# Shaping a nanobody against an HMA domain-containing protein

The target is an HMA domain-containing protein from Chloroflexota.

Target sequence: MLKKTFRVEDMTCPNCAMKLESLEDDLEGVKEINASYHKQQMTVEFDESRVNEAQILAAVKKKGYTAVPA

Starting nanobody, numbered sequentially along the chain: QVQLVETGGGLVQPGGSLRLSCTASGFNFEDYILNWVRQAPGKGLEWLSSILVRRNRELYADSVKGRFTISRDNAKNTLYLQMNSLQPDDTAVYFCAKVEINSPSSDYDYWGQGTQVTVSS

Co-folded model of the target and the binder:
Amino acid sequence: MLKKTFRVEDMTCPNCAMKLESLEDDLEGVKEINASYHKQQMTVEFDESRVNEAQILAAVKKKGYTAVPA
Amino acid sequence: QVQLVETGGGLVQPGGSLRLSCTASGFNFEDYILNWVRQAPGKGLEWLSSILVRRNRELYADSVKGRFTISRDNAKNTLYLQMNSLQPDDTAVYFCAKVEINSPSSDYDYWGQGTQVTVSS
């Protein structure tokens, strides 16, 4: 289980943060996502044997946002 | 038919409380982000609170944190806003609105008609 923080500069509103947190339901192996639109940061706790960083970034892109490692 | 109906507004004295309800039909809350917003006379829309219903996650604007509480009853497809310690500058039309989780847009896609809350002596 890893916990990584990403910067998401286009997460500019509360509903943006909520949409990113909804990825918990979309990605197998993700335990929890905490997003802060004030900080424009997203922290993902995930099982690295079931999902990887590239899959997380791709899923974020599918929601309409761009994440980079913090 | 997608519909959101707000109720529970009214006239209340400063320091008072109200509980607003928003009943949805035509969709299930569990698949959406639900919001309370308000529009004071002559002002733009102000976001107050959001809930990601499936995960029971809540966010509040700083202006209402500690005074307002968002909640829901999934069986009744109803969203609530408990408003405490109301002051005259809380006077506004209050709306519930939804955001599509799987859309790139973060704009509200459906709105209720609104319910008037007036805080006055």

All structures and binding outcomes here are predictions from modelled target–binder complexes, not measurements.

## The target's P14–K19 stretch and its surroundings

Does the binder attach better after the substitutions S50L and I101V? Yes, it is predicted to attach better. In the binder's CDR2 loop, S50 hydrogen-bonds to target N15 and rests against M18. Leucine gives up that bond but covers P14, N15 and M18, plausibly a better match for this largely nonpolar patch. In CDR3, V101 keeps the backbone hydrogen bond to target K63. Both substitutions enter the current lead.

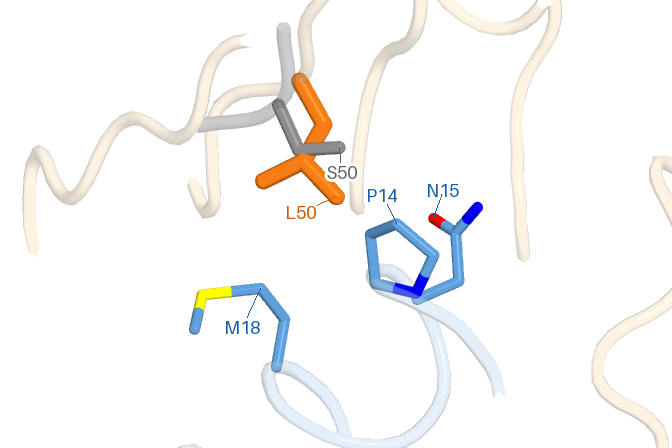
S50L is shown with the old side chain in gray, the new one in orange and target P14, N15 and M18 in blue. These views use one predicted model apiece and draw its polar contacts as dashes; the description keeps to bonds found in a majority of the models.

Do F29I, E100D, N102D and S106P help or hurt? They help predicted binding. Binder P106 trades serine's hydrogen bond to target Y65 for packing against C13 and C16. D102 turns a hydrogen bond with target K63 into a salt bridge, although it lies near the similarly charged D26. Position 29 stays off the interface, and position 100 still only grazes target K19. Binder V99 and V101 also settle against target K19 and S22, respectively. All four substitutions are carried forward, their separate contributions unknown.

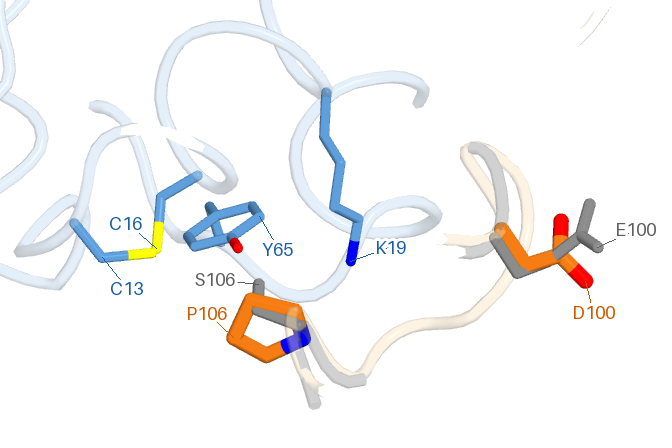
S106P and E100D appear with target C13, C16, K19 and Y65.

Is binding worse or better with L50Q, R57V, P104Y and Y108T? Far worse, by prediction. In the current lead, L50 covers the nonpolar patch, R57 forms salt bridges with target E21 and E24, the P104 backbone bonds to target K19, and Y108 brushes target N15. The variant cannot be placed reliably, so its contacts are unknown, though added polarity at 50 and lost charge at 57 are plausible costs. The lead stands.

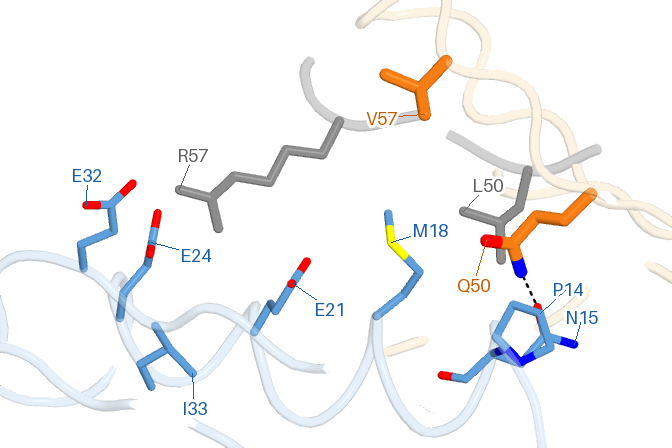
L50Q and R57V appear with target residues including P14, N15, M18, E21 and E24.

After L34M, L50S, R54S and P106D, does the binder attach better? No, it is expected to attach far less well. Polar contacts appear: binder S50 bonds to target N15, S54 bonds to D25, which arginine hardly reaches, and D106 pairs with K19 and bonds to Y65. However, position 50 lets go of target P14, position 106 leaves C16, and binder V99 and P104 lose K19. The new bonds apparently cannot repay these losses, and the set is dropped.

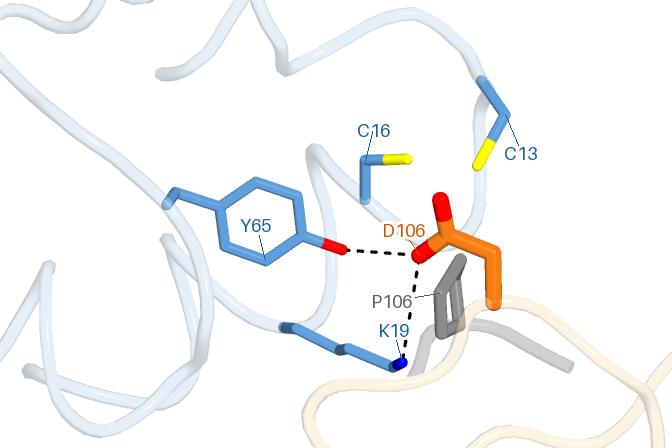
P106D is drawn with target C13, C16, K19 and Y65.

## CDR1 and the CDR2 edge

Does L34M alone help or hurt? It hurts predicted binding. Neither side chain at this CDR1 position holds a target contact. Yet binder I33 loses target K19 and L52 loses M18 and S22, while R57 gains M18. Methionine may shift the neighbouring residues that do the packing, so L34 stays.

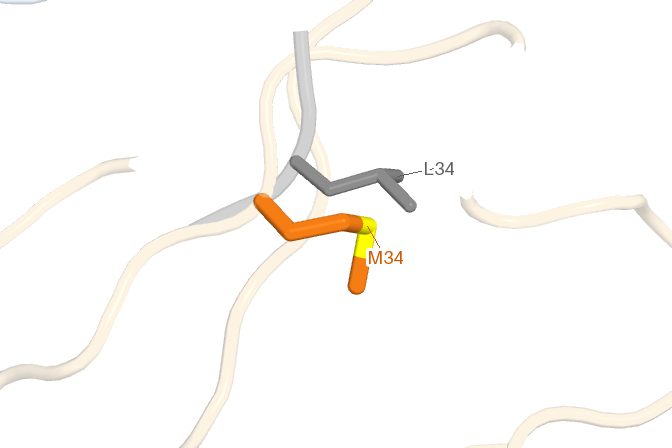
L34M is shown with no target residue near enough to draw.

Is binding worse or better with R57K and D102S? Neither; the prediction is about unchanged. Binder K57 preserves the salt bridges to target E21 and E24 and the hydrogen bond to the backbone of target I33. S102 gives up the K63 salt bridge but also removes a negative charge near target D26, effects that may cancel. Binder R55 gains a bond to the target's E24 backbone. Neither substitution is kept.

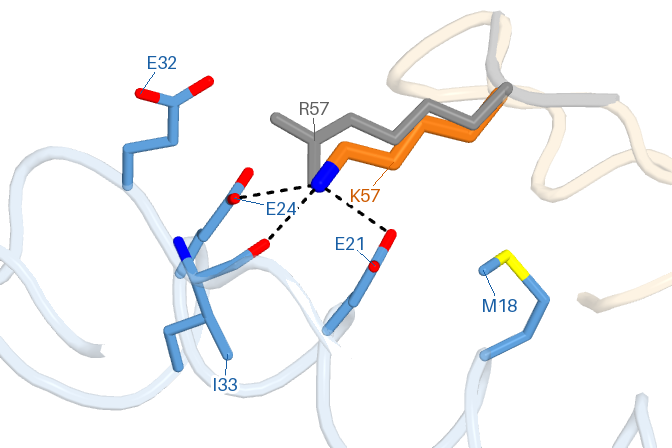
R57K appears with target M18, E21, E24, E32 and I33.

Does E58T make the binder attach better? No, it is modelled to attach about as before. Position 58 in CDR2 has no lasting target contact with either side chain. Its neighbour R57 loses the bond to the backbone of target I33, seemingly at little cost. The current lead keeps E58.

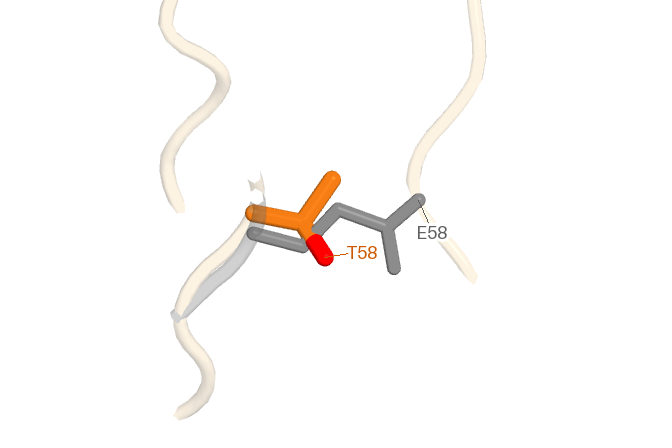
E58T is shown without target residues, none being close enough.

Does Y32N help or hurt? It helps, according to the prediction. Neither tyrosine nor asparagine at this CDR1 position engages the target steadily, and binder R57 actually loses its salt bridge to target E24 and its bond to the target's I33 backbone. The contacts do not explain the gain. Y32N joins the current lead.

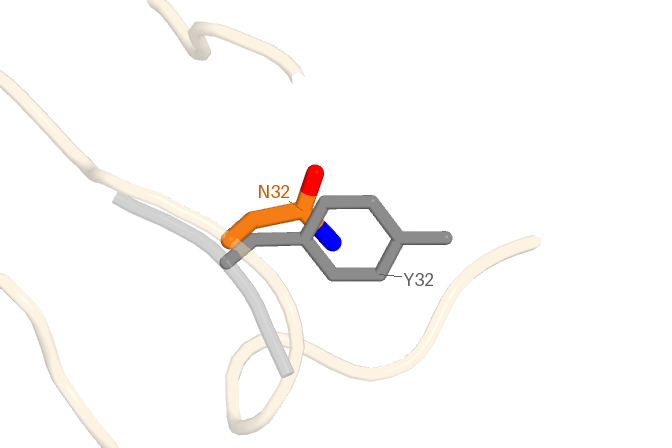
Y32N is shown with no target residue within drawing range.

## CDR3 and the surface around target M18 and K19

Is binding worse or better with L34M, L50S, V101I and P106D? Worse, as computed. Binder I101 meets target S22 and K63 just as valine does. S50 exchanges packing on target P14 and N15 for a hydrogen bond to N15, and D106 keeps C13 but loses C16. Binder V99 slips off target K19, while R57 regains E24. Thinner packing is a likely cause, though this step cannot single out a substitution. None is kept.

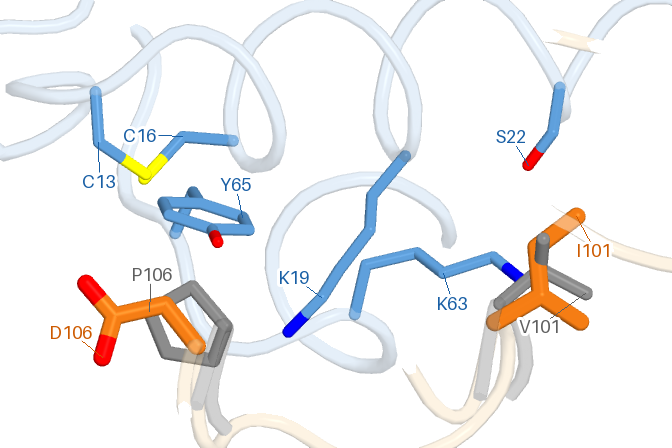
P106D and V101I appear with target C13, C16, K19, S22, K63 and Y65.

After S105Y, does the binder attach better? No, it is predicted to attach less well. This CDR3 position bonds to target K19 through its backbone both before and after, so the contacts leave the decline unexplained. A bulky ring may simply suit the loop poorly. S105 remains.

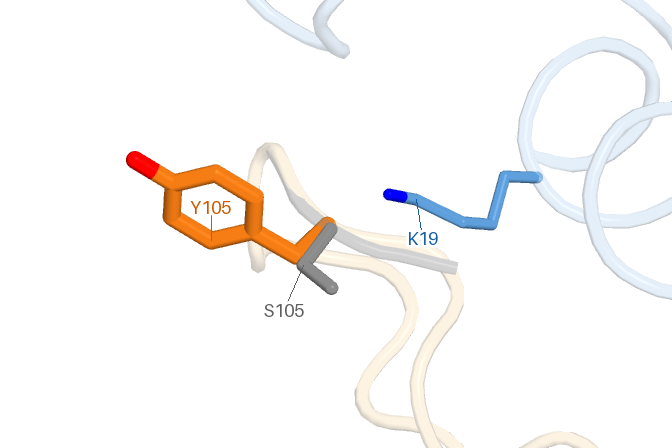
S105Y is drawn beside target K19.

Do I33Y, D102I, P104L and Y108F help or hurt? They hurt predicted binding badly. In the current lead, I33 lies against target M18 and K19, D102 pairs with K63, the P104 backbone bonds to K19, and Y108 skims N15. No trustworthy arrangement emerges for the variant. Crowding at 33 or a looser loop without proline could contribute, and all four are discarded.

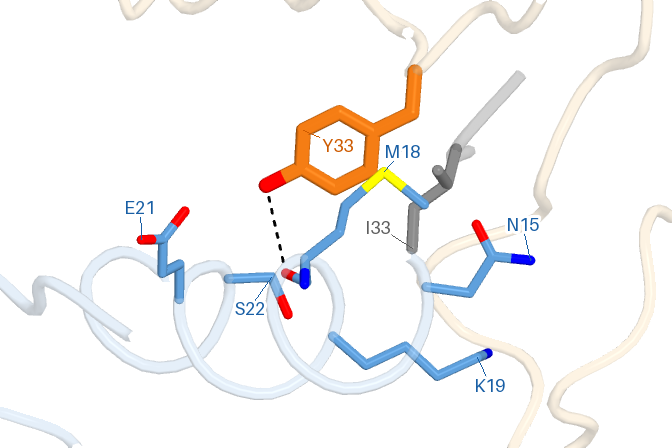
I33Y appears with target N15, M18, K19, E21 and S22.

## CDR2 along the target helix

Is binding worse or better with L50F and L52Q? Far worse in the model. The binder's two leucines flank target M18, with L50 also reaching P14 and N15, and L52 reaching E21 and S22. How the variant sits is uncertain. Phenylalanine may be too large, glutamine too polar, or both. The leucines stay.

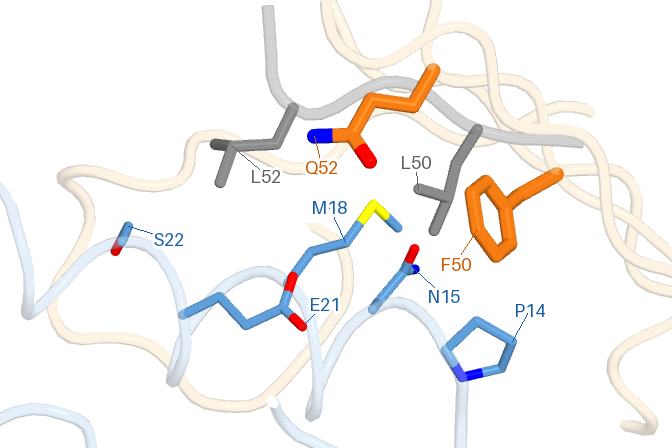
L50F and L52Q appear with target P14, N15, M18, E21 and S22.

Does the binder attach better with L50S alone? No, it is expected to attach less well. Serine restores the hydrogen bond to target N15 and still touches M18, but loses leucine's packing against P14 and N15. Because this step isolates position 50, it suggests that filling this space is worth more than the bond. L50 is retained.

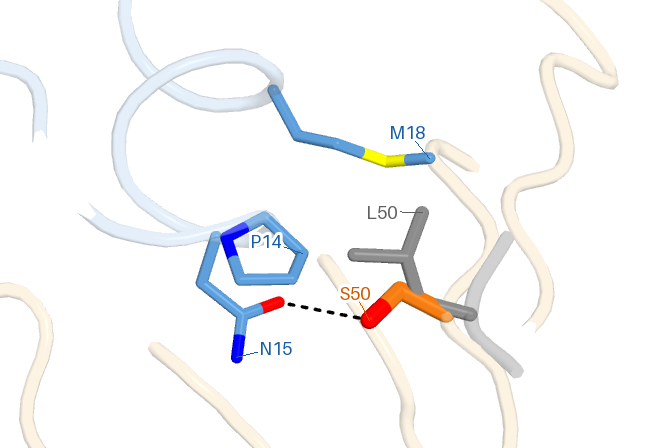
L50S is drawn with target P14, N15 and M18.

Do R55S, D100N, S105G and Y108F help or hurt? They hurt greatly, by prediction. Binder R55 lies against target E24 and forms salt bridges with E24 and D25, which serine cannot do. Glycine may loosen the backbone at 105 that bonds to target K19, while D100 and Y108 have only glancing contacts to lose. These are inferences, since the variant has no dependable placement. The current lead is unchanged.

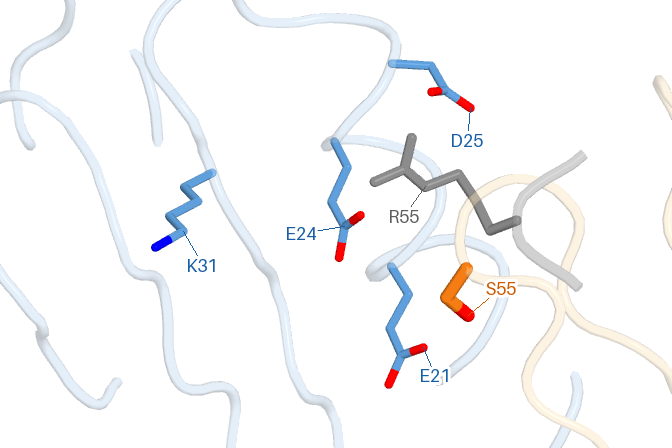
R55S, with the variant laid onto the earlier design's pose, appears with target E21, E24, D25 and K31.

Is binding worse or better with L52I? Predicted binding is far worse. Binder L52 spans target M18, E21 and S22, whereas isoleucine reaches only M18. The losses spread: binder I33 and P104 lose target K19, and V101 loses S22. The two side chains are equal in size, but isoleucine branches nearer the backbone, so shape seems to matter here. L52 stays.

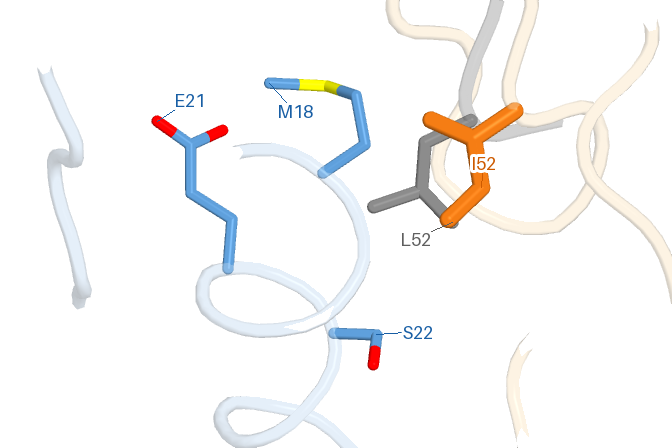
L52I is drawn with target M18, E21 and S22.

## Polar contacts with target N15, K19 and E21

After N35E and S103G, does the binder attach better? No, it is computed to attach far less well. Binder N35 hydrogen-bonds to target N15, and the S103 backbone bonds to K19. The model cannot position the variant with confidence. A longer, charged side chain may fit poorly at 35, and glycine may make CDR3 too flexible. Neither is adopted.

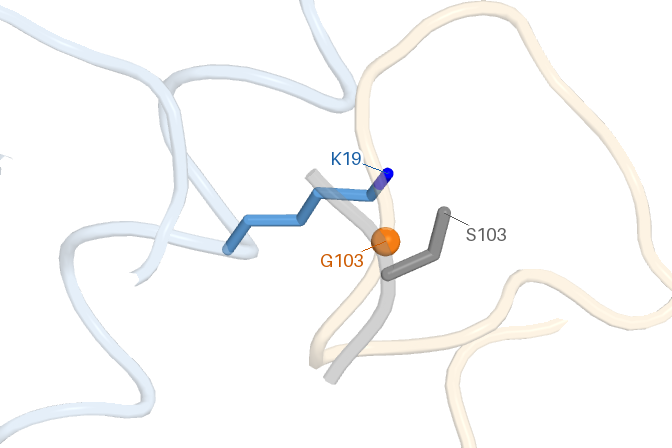
S103G is shown beside target K19.

Do V101W and P104Y help or hurt? They hurt predicted binding severely. Binder W101 keeps target S22 and adds K19, but loses the backbone bond to K63. Y104 leans on target G64 and loses proline's backbone bond to K19. Binder L52 and V99 also lose target E21 and K19, respectively. A new D100 backbone bond to K19 and the separation of D102 from target D26 evidently do not compensate. The large rings probably reshape the loop, and both are dropped.

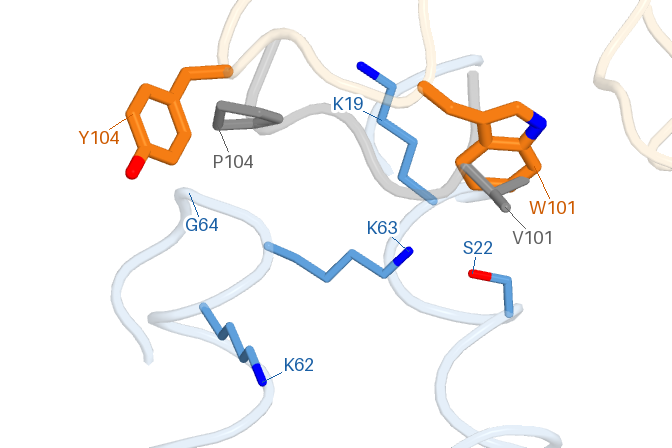
P104Y and V101W appear with target K19, S22, K62, K63 and G64.

Is binding worse or better with R57S? Worse, by prediction. In the current lead, R57 rests on target M18 and forms a salt bridge with E21, while serine scarcely reaches either. Together with the tolerated lysine variant, this suggests a need for length and positive charge. R57 is kept.

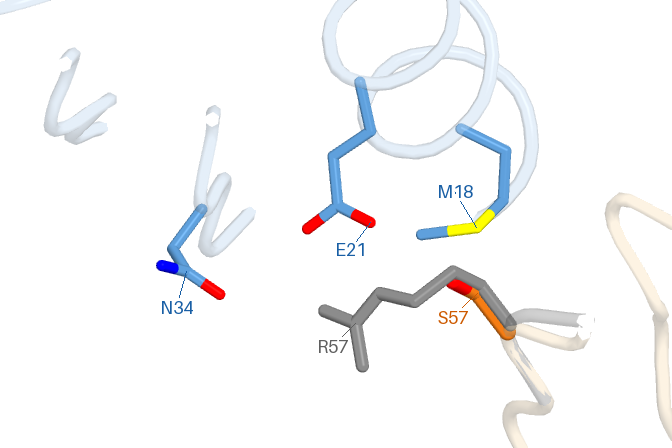
R57S is drawn with target M18, E21 and N34.

## The whole interface

The best design carries F29I, Y32N, S50L, E100D, I101V, N102D and S106P. It is predicted to bind far better than the starting nanobody, with moderate confidence in its modelled interface.

Its sequence is: QVQLVETGGGLVQPGGSLRLSCTASGFNIEDNILNWVRQAPGKGLEWLSLILVRRNRELYADSVKGRFTISRDNAKNTLYLQMNSLQPDDTAVYFCAKVDVDSPSPDYDYWGQGTQVTVSS

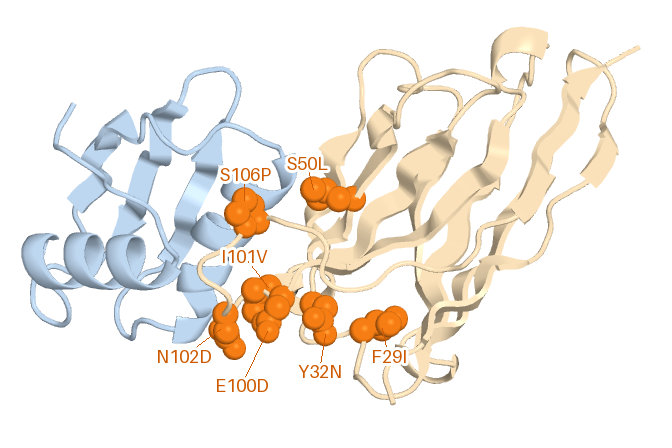
The whole final complex shows the target in pale blue, the binder in pale orange and the side chains that differ from the start as orange spheres.

What does this target want from a binder? The predictions favor closely fitted nonpolar side chains along the target helix from P14 to S22, supplied by binder I33, W47, L50, L52, L59, V99 and V101. The clearest preferences are leucine over serine at 50 and leucine over isoleucine at 52. Beside this surface, they favor long, positive side chains facing target E21, E24 and D25, with direct evidence at binder 57 and only grouped evidence at 55.

In the favored CDR3, the backbone of S103, P104 and S105 holds target K19, V101 and D102 engage K63, and P106 covers C13 and C16. In CDR1, N35 bonds to target N15. Away from the contacts, N32 and L34 are preferred to tyrosine and methionine, respectively.

The predictions argue against bulky aromatic residues in CDR3 at 105, or at 101 and 104 together, against shortening the contacting arginines at 55 and 57, and against trading snug nonpolar packing for extra polar bonds.